Side-chain changes in a minibinder against a DED domain-containing protein

The binder covers a largely helical surface of a DED domain-containing protein from Didymodactylos carnosus, where exposed hydrophobic side chains lie among acidic and basic ones. It is a 94-residue minibinder that presents four strands and nearby loops to this surface. All structures and outcomes described here are computational predictions, untested in the laboratory.

Target sequence: MDNECEFRKILLDTKFKLSDDDKQNLMFIIGSDVAKNLENSELTKVFEALIQRNKLSSNDLNYLIVRLETIKRHDLAENLKRN

Starting binder sequence: MSEEEIVKAVLEVFREYKGKIRRRKKLAALESEEGTGEVIAVVDGNKLSLYGFDELGEPIPLGLENYDGIEVKSPEEVKELARKFIEEFKRAIQ

This is the structural model for those sequences.
Amino acid sequence: MDNECEFRKILLDTKFKLSDDDKQNLMFIIGSDVAKNLENSELTKVFEALIQRNKLSSNDLNYLIVRLETIKRHDLAENLKRN
Amino acid sequence: MSEEEIVKAVLEVFREYKGKIRRRKKLAALESEEGTGEVIAVVDGNKLSLYGFDELGEPIPLGLENYDGIEVKSPEEVKELARKFIEEFKRAIQ
Repeated sequence: MDNECEFRKILLDTKFKLSDDDKQNLMFIIGSDVAKNLENSELTKVFEALIQRNKLSSNDLNYLIVRLETIKRHDLAENLKRN
Repeated sequence: MSEEEIVKAVLEVFREYKGKIRRRKKLAALESEEGTGEVIAVVDGNKLSLYGFDELGEPIPLGLENYDGIEVKSPEEVKELARKFIEEFKRAIQ
């Protein structure tokens, strides 16, 4: 599995492990940094916007890791650090 | 203290500063007027956490031991902590 396929799998797995409340909290803390109207968007679209703005890549997940820690999902943040 | 009491006290402090204020349940945000960064407050039970991000979305290292998961017992303690953090944040993003 190449880096891009593994990267997309990591994001999808993270999304599936987030509760609906976690997803909305995550979009709340991302919202003003990416775009004002993304807080009502589906999380996959938020991830795509982050990738296009070079805030997420297969080589750097720190933007998401920090925000998962901010919403107290330390378990998911640790999973990303190890993968 | 209840989560609502803590969030309300944080919001009272945020209103003392210029910027855009947002809230979702037990989360609150103060976005600087100049777009130079943002403060995020996270409430969990009787604990308050405060985080800062610069204009690029990078975390500002403000001594997380001092602002992560801090037990607060009164609105005055909440406001003191929030004001201290925001002043440190403002100096860090100059």

In the starting model, binder R22, R24, L27 and A29 surround target F28, while R24 and K25 pair with target D21. Binder I40 rests against target I29, and the fourth strand runs across target V66, R67, T70 and K72. Every change is made in the binder, and each candidate is built from and compared with the current lead, initially the starting design.

1. L27A with G57I gives a large predicted loss. In the current lead, L27 on the second strand lies against target N25 and F28, and the backbone of loop residue G57 hydrogen-bonds to target R67. The candidate cannot be placed reliably on the target, so its contacts are unknown. Less hydrophobic cover for F28 or a branched side chain in the loop could each be responsible.

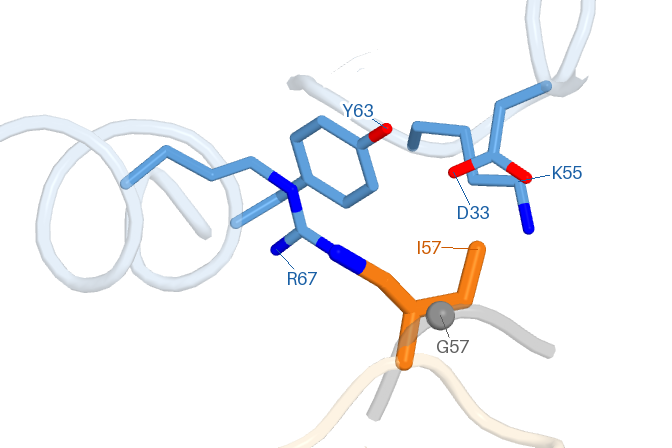
G57I near target D33, K55, Y63 and R67, with the old side chain in gray, the new one in orange and target residues in blue. Throughout, dashed lines are the polar contacts of just the one model drawn; the discussion ignores those that don't recur across predictions.

2. With Y51E and F53R, both on the fourth strand, predicted affinity falls. E51 still meets target T70, now with a hydrogen bond, but lacks the tyrosine's bond to target K72. R53 also bonds to T70, yet gives up the phenylalanine's packing against target V66 and R67 and brings positive charge near that arginine. Binder E38 loses its bond to target S32. The new polar contacts seem a poor exchange for aromatic packing.

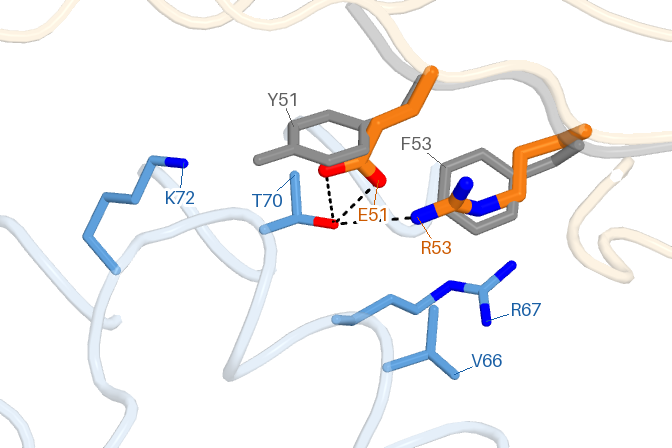
F53R and Y51E with target V66, R67, T70 and K72.

3. The candidate carrying R22M and D68Y scores far below the current lead. On the first strand, methionine stays against target F28 but cannot reproduce the arginine's hydrogen bond to its backbone. In a loop, Y68 trades a salt bridge with target K72 for a hydrogen bond to target H74. Binder Y51 also releases target K72, and F53 leaves target V66, so the cost may be spread across the interface.

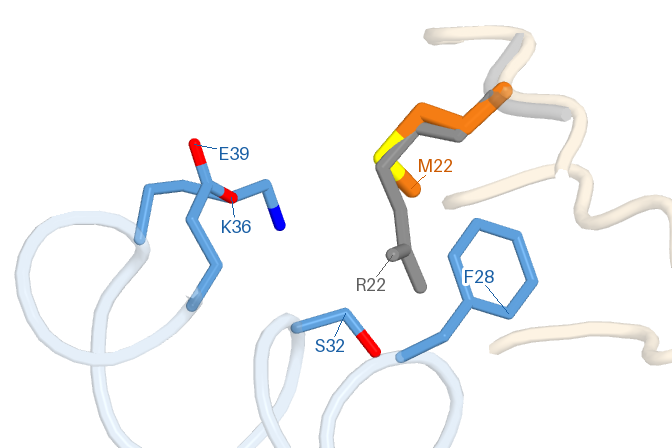
R22M with target F28, S32, K36 and E39.

4. S49G and L56R leave predicted binding essentially unchanged. Glycine removes the fourth-strand hydroxyl that bonds to target K72, apparently at little cost. Loop residue 56 bonds to target K55 through its backbone, which arginine does just as leucine does. The starting design remains the current lead.

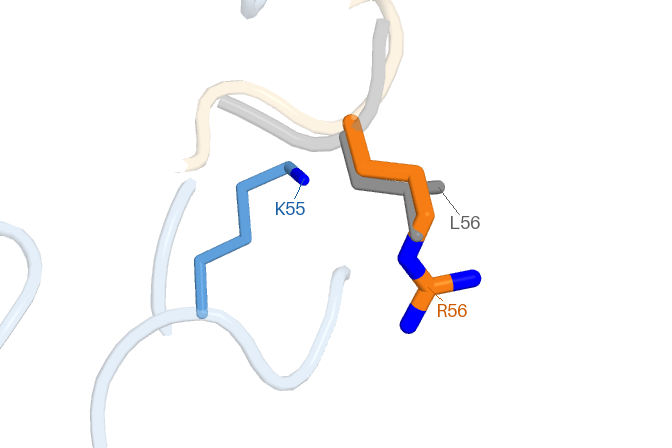
L56R beside target K55.

5. Predicted binding is sharply reduced by I40K and F53H. K40, on the third strand, still lies against target I29 but places a charge by that hydrophobic side chain. H53 only grazes target R67 and lacks the phenylalanine's packing with target V66. Binder Y51 and D68 both let go of target K72, although binder R22 gains a salt bridge to target E39 and Y67 a backbone bond to K72. Making these hydrophobic positions polar probably explains the loss, in unknown shares.

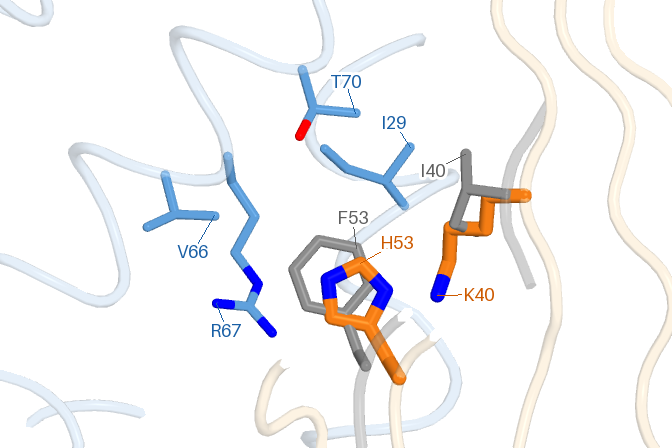
I40K and F53H with target I29, V66, R67 and T70.

6. The loop changes S32D and L56S score level with the current lead. Binder residue 32 makes no lasting contact as either serine or aspartate, and S56 preserves the backbone bond to target K55. Since leucine, arginine and serine all support this bond, the side chain at 56 appears to matter little.

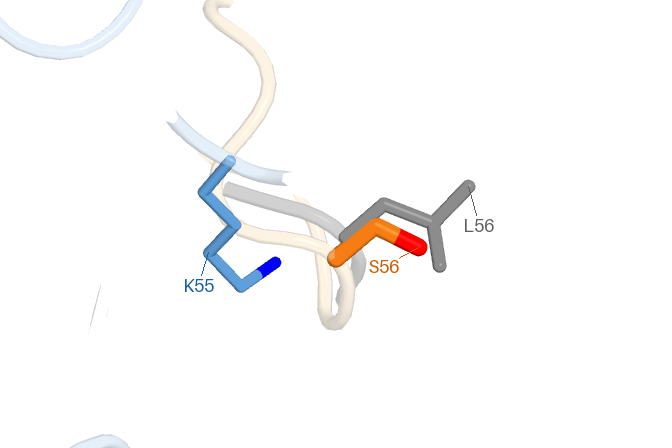
L56S beside target K55.

7. Combining L56S with G57I yields a candidate predicted to bind worse. The loop loses its backbone bonds to target K55 and R67, and binder P59 shifts from target V66 to N62. New contacts, binder E55 with target K55 and F53 with target T70, do not compensate. Because L56S was tolerated in candidate 6, isoleucine is the likelier cause, perhaps because branching close to the backbone distorts the loop.

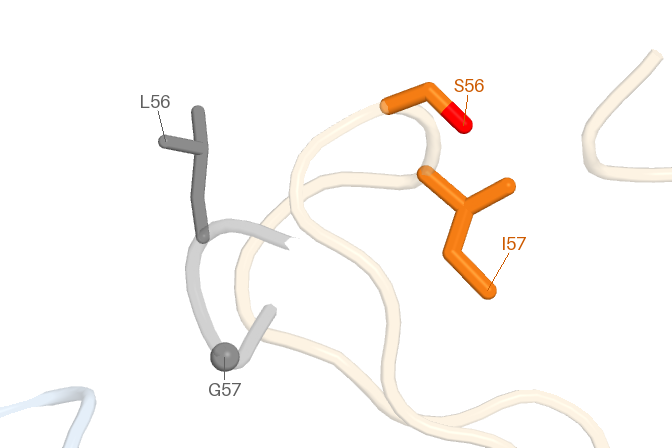
G57I and L56S, with the old binder laid onto the new pose and no target residue near enough to draw.

8. With E38K and G57E, predicted affinity rises. On the third strand, K38 retains the glutamate's hydrogen bond to target S32, adds one to the backbone of target I29 and forms a salt bridge with target D33. E57 keeps the backbone bond to target R67, pairs with target R53 and K55, and lies against target Y63 and D33, despite sharing the latter's charge. Both changes plausibly improve charge complementarity, though neither is tested alone. Both are carried forward in the new lead.

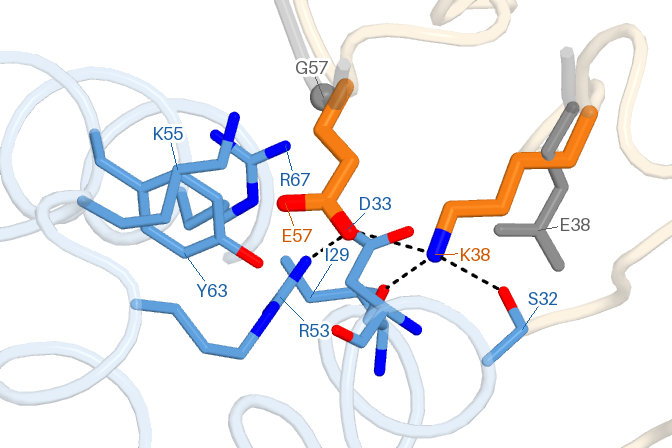
G57E and E38K with target I29, S32, D33, R53, K55, Y63 and R67.

9. T36P and Y67R bring a predicted gain. Neither original loop residue holds a persistent contact. P36 merely brushes target S32 and D33, whereas binder R67 lies against target H74 and bonds through its backbone to target K72. Binder E57 shifts its packing from target Y63 to K55, and D68 loses its salt bridge with target K72. The arginine's added contacts offer the clearer explanation, although proline may stiffen its loop. This candidate becomes the current lead.

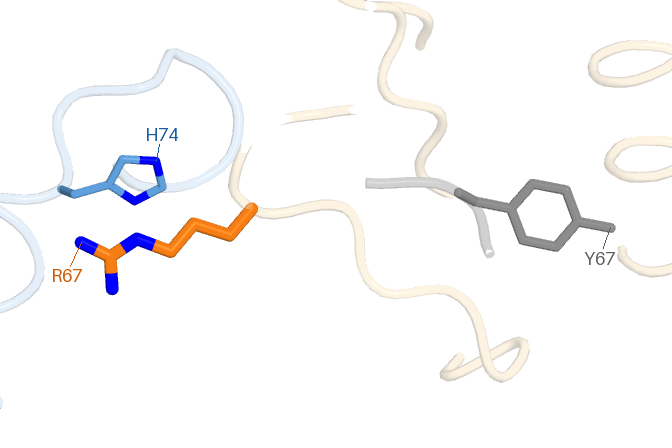
Y67R beside target H74, with the old binder laid onto the new pose.

10. Predicted binding is reduced by R22M with E31Y. As in candidate 3, methionine retains the packing with target F28 but forfeits the bond to its backbone. Y31, on the second strand, only skims target F28, G31 and S32, adding little to the glutamate's faint contact with G31. Binder E57 shifts its packing from target K55 to Y63 and bonds to that tyrosine. The recurring loss suggests that the bond from R22 matters.

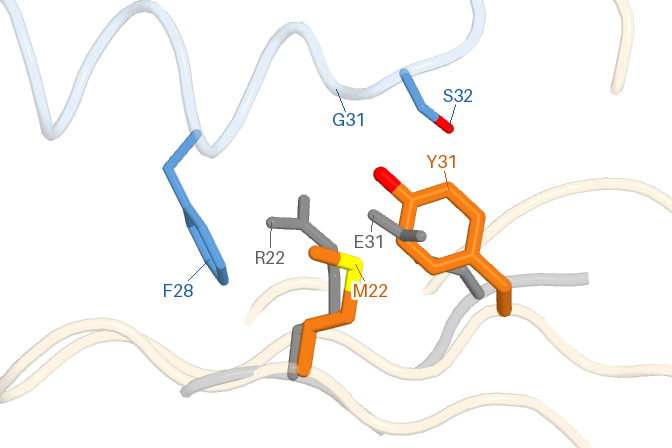
R22M and E31Y with target F28, G31 and S32.

11. Y51H with N66L scores about the same as the current lead, which is retained. Histidine keeps a ring against target T70 but drops the hydrogen bond to target K72. Loop residue 66, previously in marginal contact, now bonds to K72 through its backbone, and binder R67 adds a backbone bond to target H74. Either the tyrosine's bond is dispensable or these additions offset it.

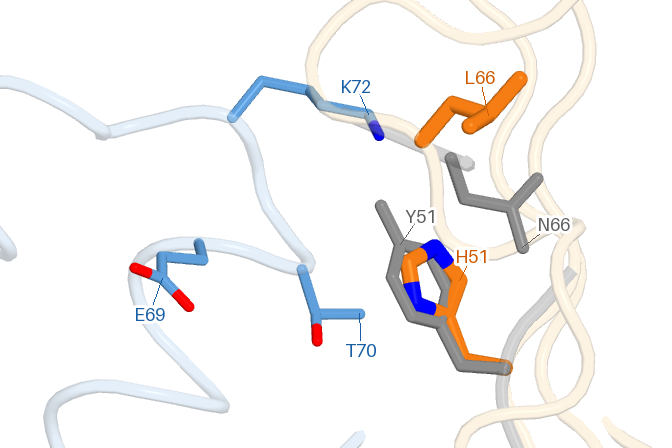
Y51H and N66L with target E69, T70 and K72.

12. Predicted affinity holds steady with K25R and P59I, both in loops. Arginine maintains the lysine's salt bridge with target D21, and isoleucine sits against target V66 as proline does. Each change conserves the relevant chemistry, positive or nonpolar, which probably explains the tolerance. Neither is kept.

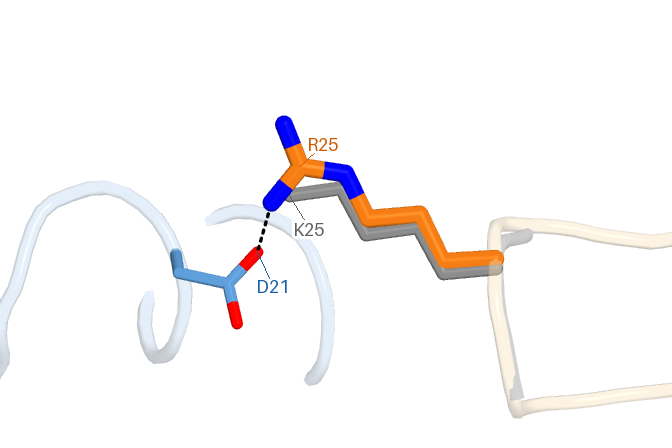
K25R beside target D21.

13. Pairing Y51H with R67Y produces a predicted loss. H51 again keeps target T70 and loses K72. Restoring tyrosine at binder position 67 removes the contacts with target K72 and H74, although binder D68 regains its salt bridge with K72. Comparison with candidate 11 points toward the missing arginine, with the caveat that N66L may have masked a cost of histidine there.

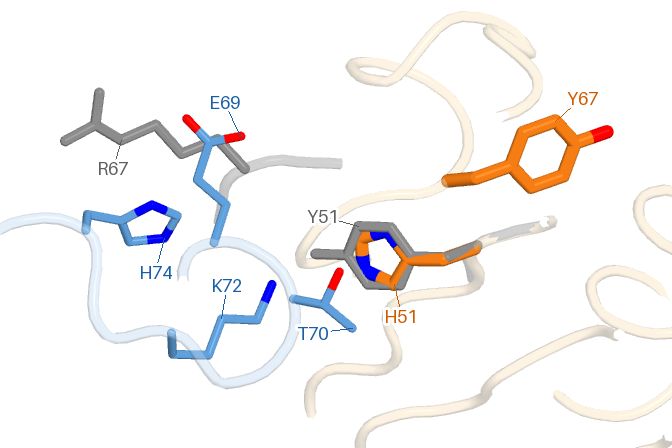
Y51H and R67Y with target E69, T70, K72 and H74.

14. The candidate with S49Q and F53Q is predicted to bind far worse. Q49 preserves the serine's bond to target K72. Q53 replaces packing against target V66 and R67 with hydrogen bonds to target D33 and R67, while binder Y51 loses its bond to K72 and E57 gains contact with target Y63. Every polar replacement of F53 has accompanied a loss, suggesting that this patch needs a hydrophobic partner.

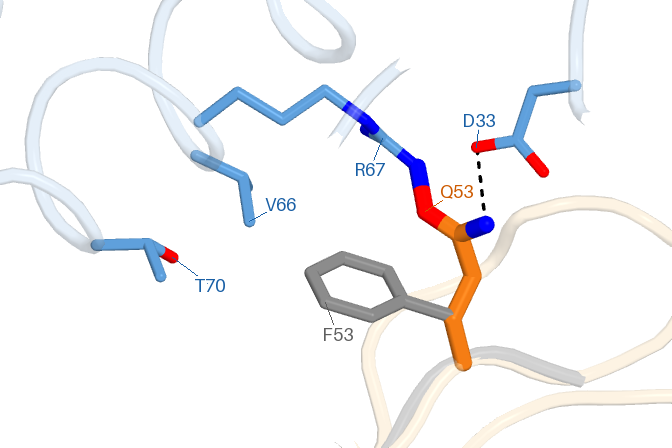
F53Q with target D33, V66, R67 and T70.

15. E31V and E57F score below the current lead. Valine gives up only a faint contact with target G31. F57 retains the backbone bond to target R67 and lies against target D33, K55 and Y63, but cannot form the salt bridges with target R53 and K55. That pairing seems to be worth more than added packing and relief from the negative charge of D33.

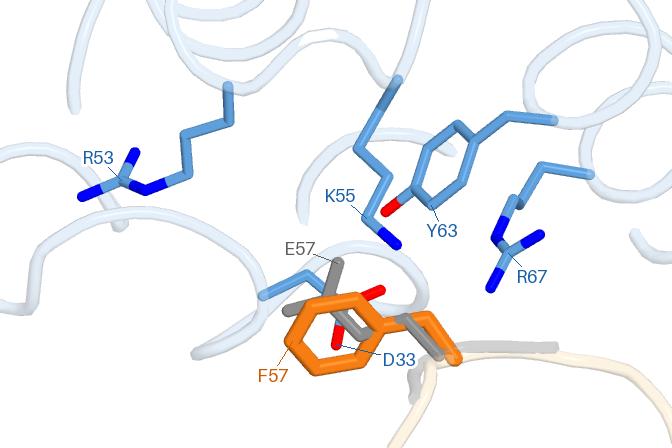
E57F with target D33, R53, K55, Y63 and R67.

16. Predicted affinity falls with R22K and R67Y. Lysine keeps the positive charge and the packing against target F28, yet misses the backbone bond that arginine makes there. Binder Y67 again detaches from target K72 and H74, as D68 recovers its pairing with K72. Binder E57 turns toward target Y63, losing its packing and salt bridge with target K55. Each change echoes an earlier loss, so neither can be singled out.

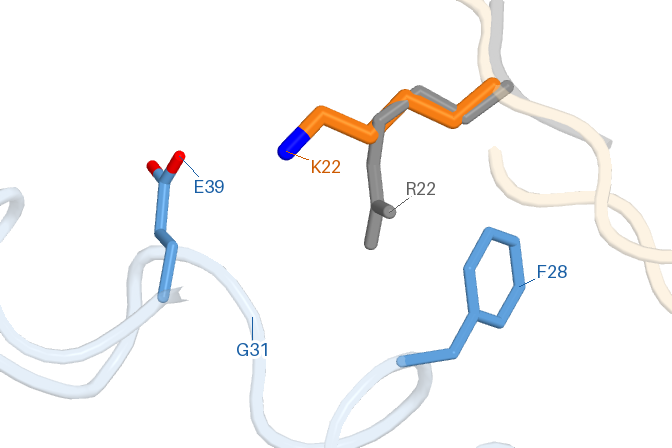
R22K with target F28, G31 and E39.

17. With K25N and E57Y, predicted binding is reduced. Neutral asparagine scarcely reaches target D21, ending the lysine's salt bridge. Y57 makes the same contacts as F57 and likewise cannot pair with target R53 and K55. Binder L56 loses its backbone bond to target K55, while binder R67 gains one to target H74. Lost charge pairing at either site could account for the outcome.

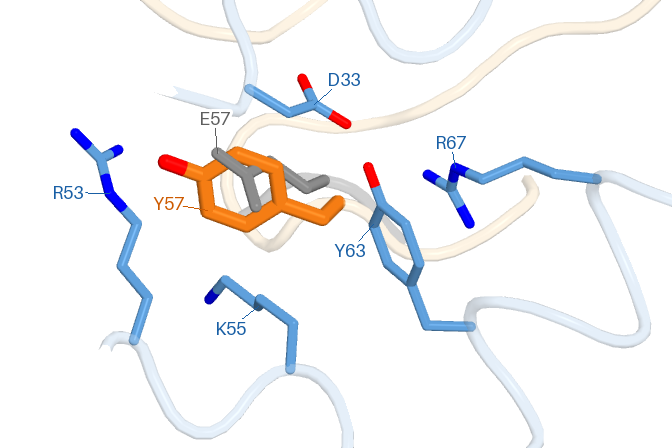
E57Y with target D33, R53, K55, Y63 and R67.

Candidate 9 is the best design overall. It carries T36P, E38K, G57E and Y67R, has a confidently modelled interface and is predicted to bind far better than the starting design.

Final binder sequence: MSEEEIVKAVLEVFREYKGKIRRRKKLAALESEEGPGKVIAVVDGNKLSLYGFDELEEPIPLGLENRDGIEVKSPEEVKELARKFIEEFKRAIQ

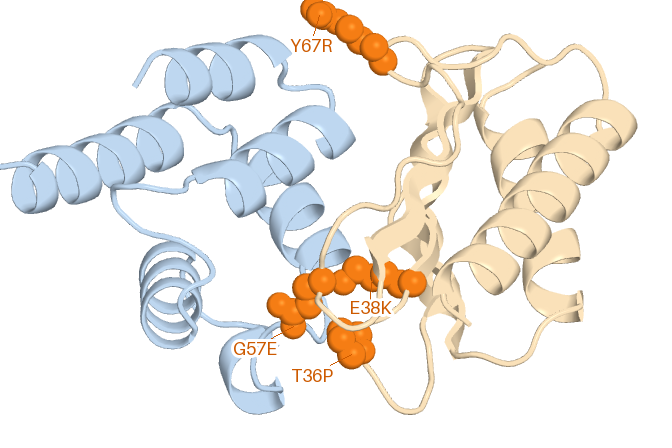
The final complex, with the target in pale blue, the binder in pale orange and side chains that differ from the start as orange spheres.

Although the changes were all tested in pairs, the predictions favor a recognizable pattern of hydrophobic contacts bordered by matched charges. Target F28 is enclosed by binder R22, R24, L27 and A29, with arginine preferred at 22, apparently because it also bonds to the target backbone. Target I29 suits nonpolar I40, target V66 and R67 suit phenylalanine at 53, and target T70 accepts a tyrosine or histidine ring at 51. Around these, the models favor lysine or arginine at binder 25 for target D21, lysine at 38 for target D33, glutamate at 57 for target R53 and K55, and arginine at 67 beside target K72 and H74. Binder positions 32 and 56 appear permissive, and 59 accepts proline or isoleucine. The predictions argue against polar residues at 53, isoleucine or aromatic residues at 57 and replacing either R22 or the binder's R67, and, less certainly, against shrinking L27 or placing a charge at 40.